Researcher: The target is a 4a-hydroxytetrahydrobiopterin dehydratase from Stramenopiles. Its largely helical site mixes small hydrophobic side chains with polar and charged ones, so a binder must cover nonpolar surface without stranding groups that need water or a partner.

The target sequence is: MLSLRKLSASPLVLVARGLSTRVTPTLLTETERAVAFQQITGAWQRVPERDAIRRSFEFRDFNEAWGFMGRSALLAEQMGHHPEWFNVYNRVDVTLSTHDCGGLSKNDIDMAIAMNSYAQAV

The starting minibinder, 72 residues long, is: SFDPNDSPETKRLKRQFFADMEKLAAIAEDDESEKDAEEILRAFRIAEDFFMRGEDLETILKGLELARKKYQ

Co-folded model of the target and the binder:
């Protein structure tokens, strides 16, 4: 049977649904993780004994770290999804996970991708 | 989806992306598959979102390859 009738609500419909950033998060399935983790592999690490990812960012100075944190905080508030993080001077340790679903959701991946971009832009 | 200013390599990668998305859609349609069609469609939606946001095509293609391997 042609599943494209279910998918042929055009790419525009799928894009419109993706524009909502405040949805109830769901735990990533193994197939979703195969696609999603590729975007952050090599930069973010899985956390032992927890369904979470983490990365330590090290900047040139505090101004760069603060700029990174400030931009990240604004996105976190827009998404309604906030990191667990710790800053000392030029270093920011970030851990991402979604309490509402007990592990990694798309929100964690989207935040990680954005933080990678913000870190490069300082 | 195809920009006439795309390099030949970018055009090739975009064609590969759409071919790979068709493969995922075919897996979702396959009544003989033991896999949950909704799970496959969720992976499809993530890859499509990354494509629409302009994420690196080679990275997206790698993720699609890994997703297909989990079903095979």
């Amino acid at each position: 049977m042609l599943s494209l009738r279910k998918l042929s609500a055009s790419p525009l419909v799928l894009v419109a649904r993706g524009l909502s950033t405040r949805v109830t998060p769901t735990l990533l399935t193994e197939t979703e993780r195969a696609v999603a983790f590729q975007q952050i592999t090599g930069a973010w690490q899985r956390v032992p004994e927890r369904d979470a990812i983490r990365r330590s960012f090290e900047f040139r100075d505090f101004n760069e770290a603060w700029g990174f944190m400030g931009r990240s905080a604004l996105l976190a508030e827009q998404m309604g999804h906030h990191p667990e993080w710790f800053n000392v001077y030029n270093r920011v340790d970030v851990t991402l996970s979604t309490h509402d679903c007990g592990g990694l959701s798309k929100n964690d991946i989207d935040m990680a991708i954005a933080m990678n971009s913000y870190a490069q832009a300082v | 989806s195809f920009d006439p200013n795309d390099s030949p390599e970018t055009k090739r990668l975009k064609r590969q992306f759409f071919a790979d998305m068709e493969k995922l859609a075919a897996i979702a349609e396959d009544d003989e598959s033991e896999k949950d069609a909704e799970e496959i469609l969720r992976a499809f939606r993530i890859a499509e979102d990354f494509f629409m946001r302009g994420e690196d095509l080679e990275t997206i293609l790698k993720g699609l390859e890994l997703a297909r391997k989990k079903y095979q």

How do the two meet?

Modeller: Mainly through binder helices 2 and 3. Binder I46 and F50 cover target V35 and A36, while binder D49 and R53 form salt bridges with target K106 and D110, respectively. All structures and binding changes here come from computational predictions, not measurements.

Researcher: With that design as the baseline, what does R42H do?

Modeller: Predicted affinity falls sharply. R42, on binder helix 2, lies against target E32, and the mutant has no reliable placement. Histidine is shorter and mostly uncharged, so it probably complements that acid poorly.

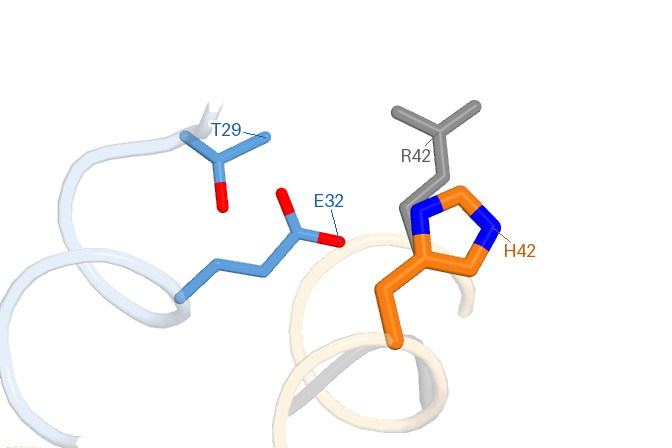
R42H near target T29 and E32, with the old side chain gray, the new one orange and target residues blue. Here and below, any dashes link polar atoms that lie close in one sampled model; the description keeps to bonds found in a majority of the models.

Researcher: And A43S, next door?

Modeller: That is a large predicted loss. Binder A43 rests on target T31, whereas serine leaves the binding arrangement uncertain. Its hydroxyl may be costly to bury without a hydrogen-bond partner.

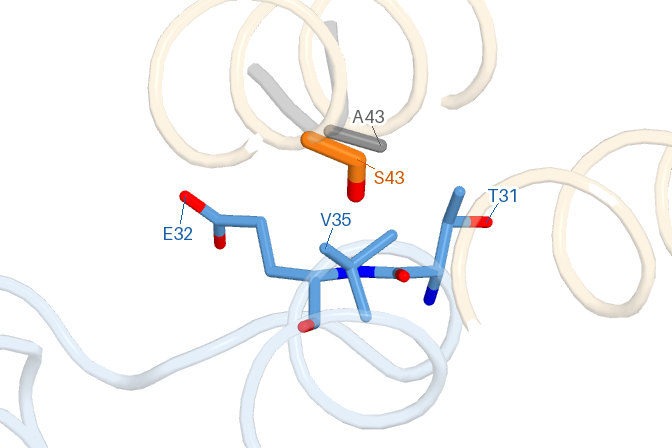
A43S laid onto the earlier pose, with target T31, E32 and V35.

Researcher: What about G63S, on helix 3?

Modeller: The modelled interaction gets much weaker. Binder G63 just grazes target A34, V35 and Q38, and the mutant does not dock convincingly. Having no side chain may be what lets the helices approach closely.

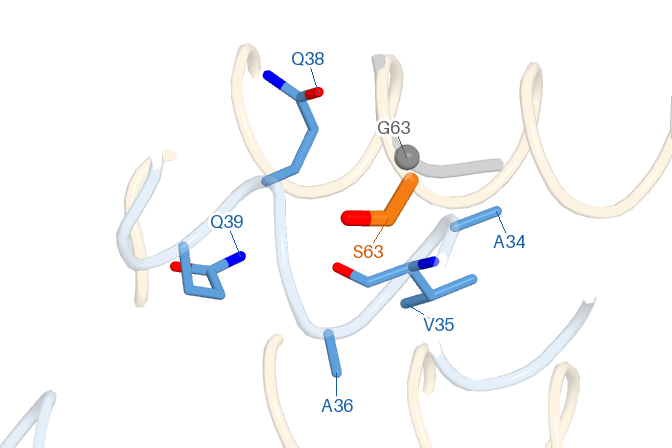
G63S overlaid on the earlier pose, near target A34, V35 and Q38.

Researcher: How does K62L fare?

Modeller: It is predicted to be strongly deleterious. K62, on binder helix 3, lies along target Q38, and no dependable complex emerges with leucine. A flexible chain with a charged tip may suit this polar neighbour better than a branched hydrocarbon.

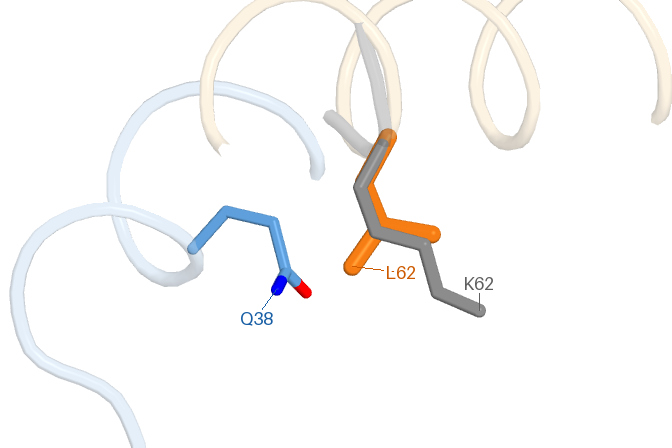
K62L placed on the earlier pose, beside target Q38.

Researcher: What happens with A67K?

Modeller: Predicted binding is greatly reduced. A67, on binder helix 3, only brushes target T31, A34 and V35. Lysine's contacts cannot be assigned, but it is plausibly too long or too charged for that patch.

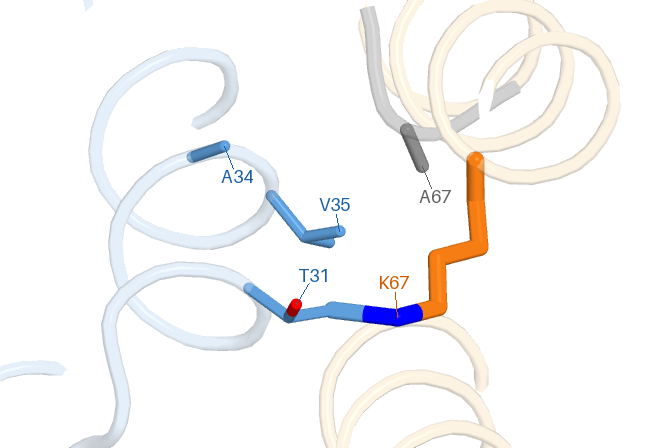
A67K with target T31, A34 and V35.

Researcher: Back on helix 2, what about E39H?

Modeller: The predicted loss is large. Binder E39 touches target T29 and T31 and hydrogen-bonds to T31. The mutant's position is unresolved, perhaps because a ring cannot reproduce the carboxylate's reach and bonding geometry.

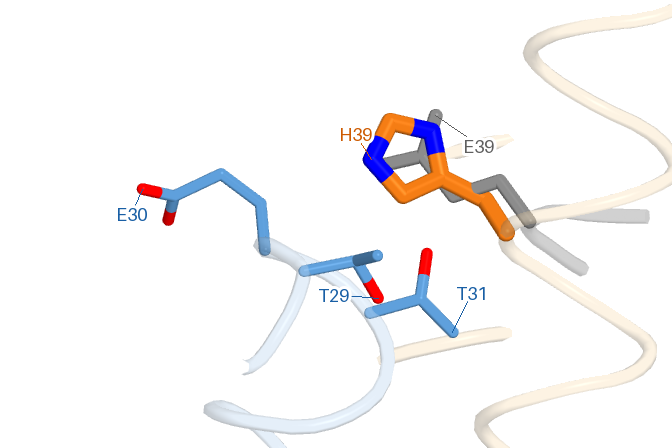
E39H beside target T29, E30 and T31.

Researcher: And G63Y?

Modeller: Predicted affinity falls steeply. Glycine skims the target helix around V35, while tyrosine yields no trustworthy pose. As with serine, crowding is a likely cause.

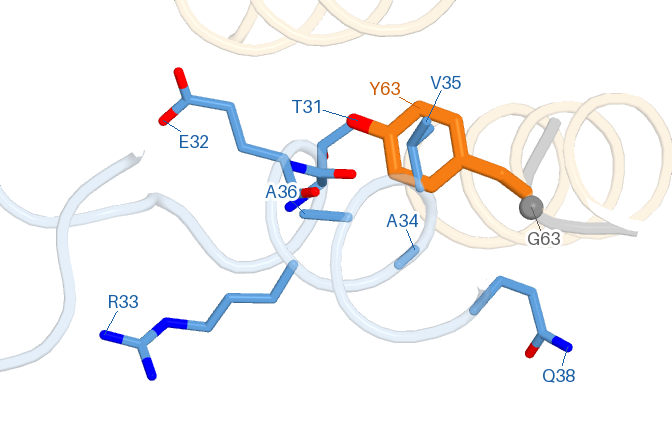
G63Y set onto the earlier pose, with target residues including A34, V35 and Q38.

Researcher: What does I46R do?

Modeller: The modelled interaction becomes far weaker. I46, on binder helix 2, nestles among target E32, V35, A36 and K106, and arginine finds no clear fit. Although E32 offers an opposite charge, the substitution probably spoils nonpolar packing and brings positive charge near K106.

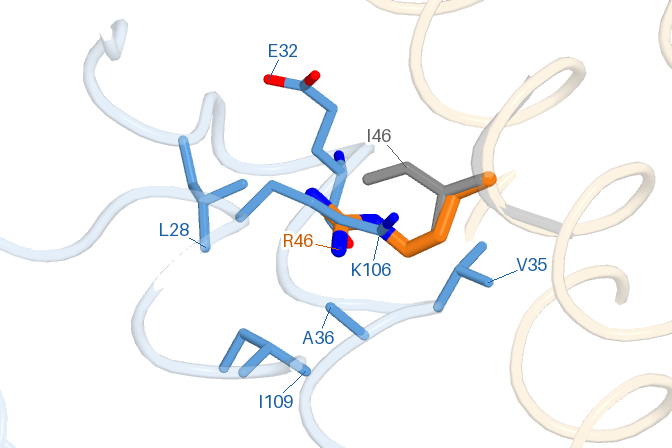
I46R laid onto the earlier pose, among target E32, V35, A36 and K106.

Researcher: How about F44M?

Modeller: Predicted affinity rises greatly, and this mutant becomes the baseline. Neither side chain at this helix 2 position makes steady target contact. Binder E29 loses its packing with target L2 and its hydrogen bond to the S3 backbone, and binder E39 stops packing against target T31. Those changes do not explain the gain. Flexible methionine might let the binder's own helices settle differently.

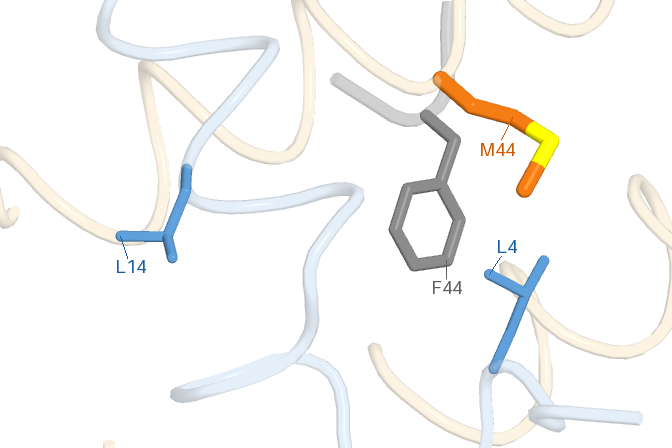
F44M with target L4 and L14.

Researcher: With M44 carried forward, what does R42Y do?

Modeller: It is predicted to be highly deleterious. Arginine's contact with target E32 gives way to an uncertain complex. Like histidine, tyrosine is a rigid ring that probably cannot replace a flexible, positive chain.

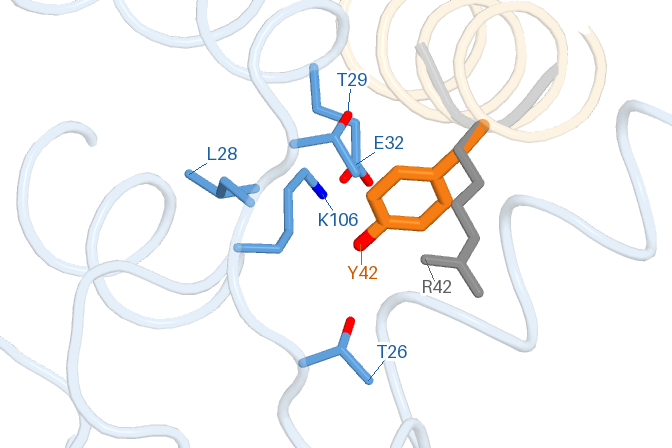
R42Y overlaid on the earlier pose, near target T26, T29 and E32.

Researcher: And A43K?

Modeller: Predicted binding is much reduced. In this baseline, binder A43 sits against both target T31 and E32. The mutant cannot be placed confidently, suggesting that lack of room outweighs any attraction to the acid.

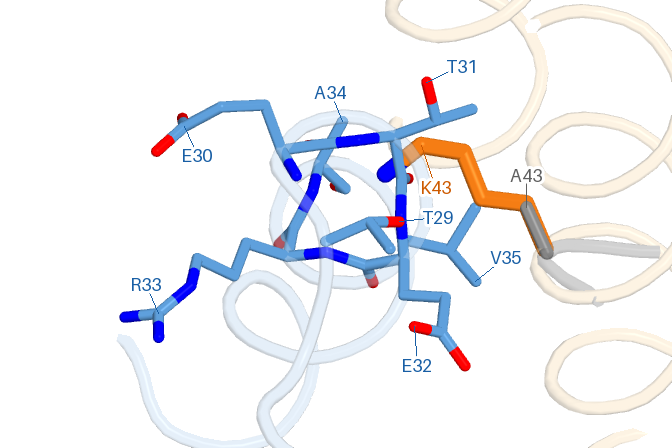
A43K placed on the earlier pose, near target T31, E32 and V35.

Researcher: What about A43I?

Modeller: It also brings a large predicted loss. Alanine's fit against target T31 and E32 has no reliable counterpart with isoleucine. Polar, charged and hydrophobic replacements all fare badly, so size seems the shared problem.

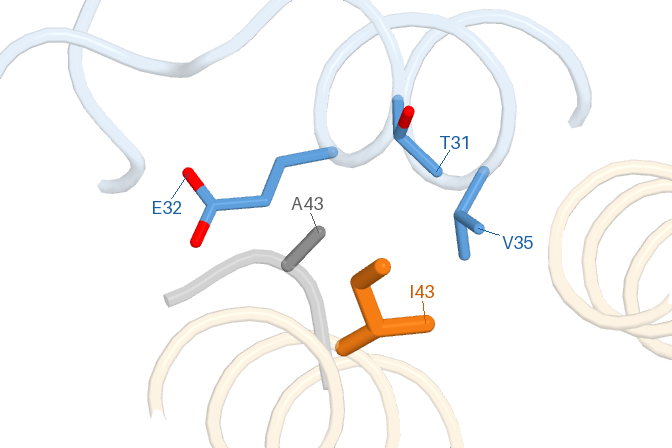
A43I beside target T31, E32 and V35.

Researcher: How does R45P compare with the baseline?

Modeller: The modelled interaction is much weaker. Binder R45 makes only glancing contact with target V15, yet the mutant has no settled binding mode. Proline lacks a backbone amide hydrogen and probably distorts helix 2, which carries much of the interface.

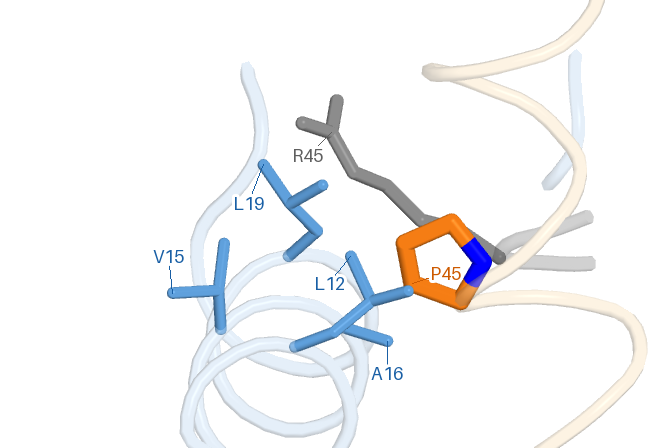
R45P set onto the earlier pose, with target L12, V15, A16 and L19.

Researcher: And A67V?

Modeller: Predicted binding is improved, and V67 joins M44 in the baseline. Where alanine hardly reaches the target, valine packs against T31. Binder L66 shifts from target Q38 to A34, and binder K70 trades packing against target E30 and T31 for a hydrogen bond to T31. A compact nonpolar group seems to fill space that does not suit lysine.

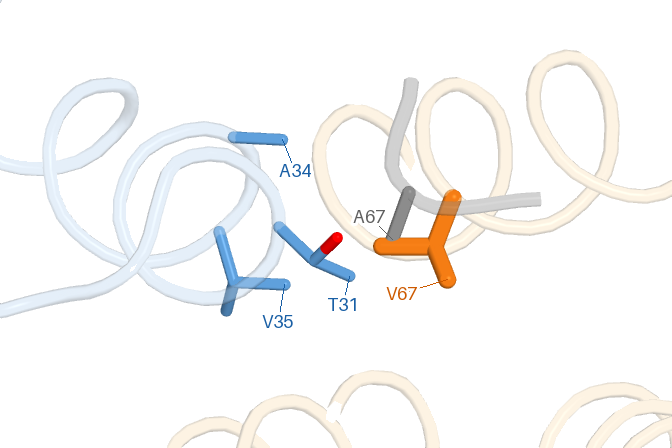
A67V with target T31, A34 and V35.

Researcher: On that background, what does I46K do?

Modeller: Predicted affinity falls a long way. Isoleucine spans target E32, V35, A36 and K106, while lysine gives no credible docking. Together with arginine, this suggests that the patch disfavors long, positive side chains.

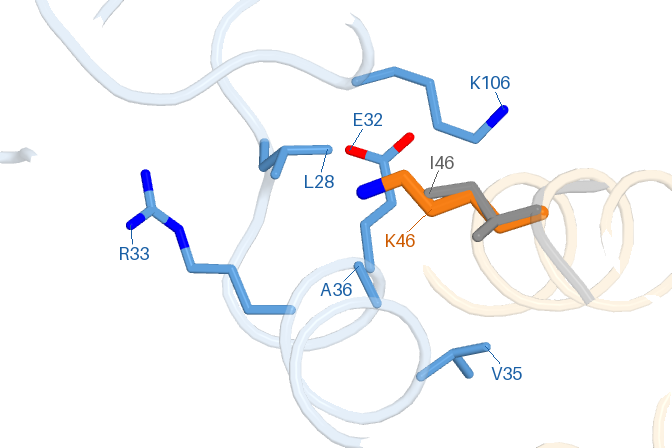
I46K laid onto the earlier pose, among target E32, V35, A36 and K106.

Researcher: What about G63V?

Modeller: The substitution is predicted to be severely deleterious. Glycine's close approach to target A34, V35 and Q38 is replaced by an ill-defined arrangement. Serine, tyrosine and valine differ widely in chemistry, so there is probably no room for a side chain.

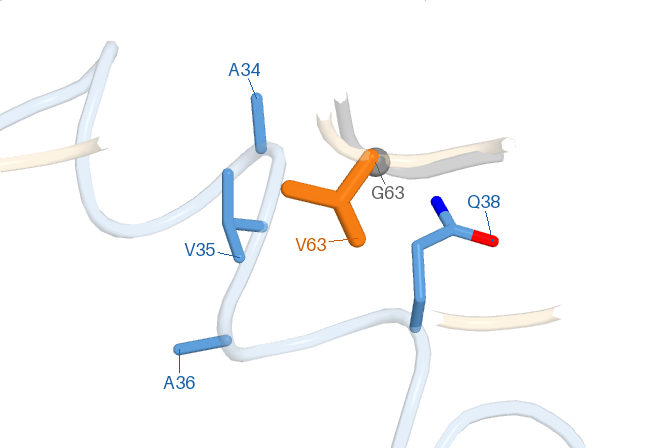
G63V overlaid on the earlier pose, with target A34, V35, A36 and Q38.

Researcher: And R42K?

Modeller: Predicted binding is essentially unchanged, so the baseline keeps arginine. Binder R42 now hydrogen-bonds to target T26 and both packs and forms a salt bridge with E32; lysine retains only the packing. Binder E39 moves its hydrogen bond from target T31 to T29, and binder L66 loses contact with target A34. Given the histidine and tyrosine results, a flexible, positive chain may matter more than arginine's particular bonds.

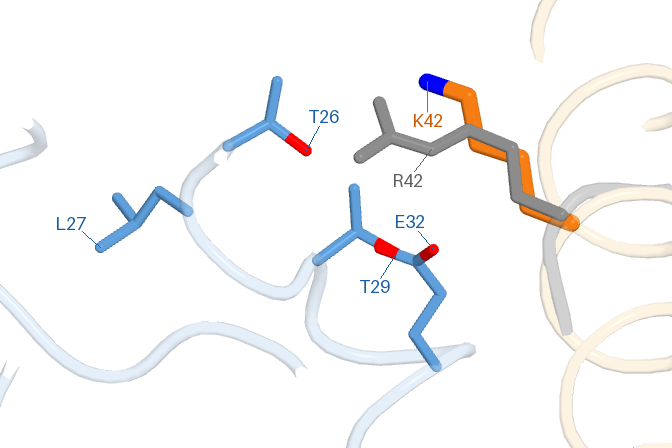
R42K near target T26, L27, T29 and E32.

Researcher: Which design ranks best overall?

Modeller: F44M+A67V, with a large predicted gain over the start and a confidently modelled interface.

Its sequence is: SFDPNDSPETKRLKRQFFADMEKLAAIAEDDESEKDAEEILRAMRIAEDFFMRGEDLETILKGLELVRKKYQ

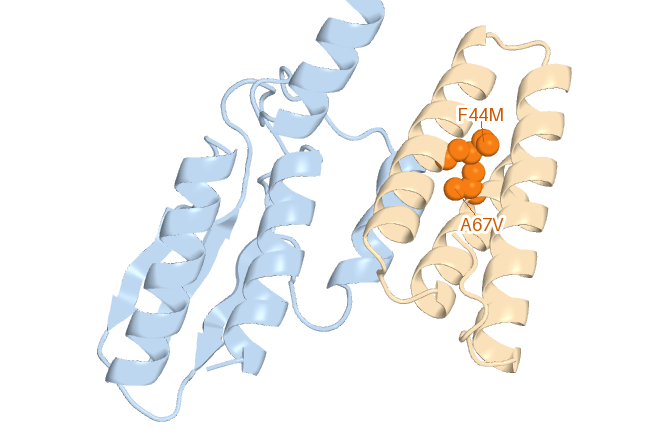
The final complex, with the target pale blue, the binder pale orange and the F44M+A67V side chains as orange spheres.

Researcher: So what does this target want from a binder?

Modeller: The predictions favor two closely fitting helices with a hydrophobic centre, where binder I46 and F50 cover target V35 and A36. Size appears critical nearby: the binder does best with alanine at 43, glycine at 63 and valine at 67. Methionine is preferred over phenylalanine at 44, despite making no steady target contact.

Around that centre, they favor binder E39 hydrogen-bonding to a target threonine, arginine or lysine at 42 beside target E32, and K62 against target Q38. Binder D49 and R53 supply salt bridges, and K70 and Y71 hydrogen-bond to target T31, although no mutant tests these four or F50. The predictions argue against enlarging binder positions 43 or 63, positive charge at 46 or 67, rings at 42, histidine at 39, leucine at 62 and proline within helix 2.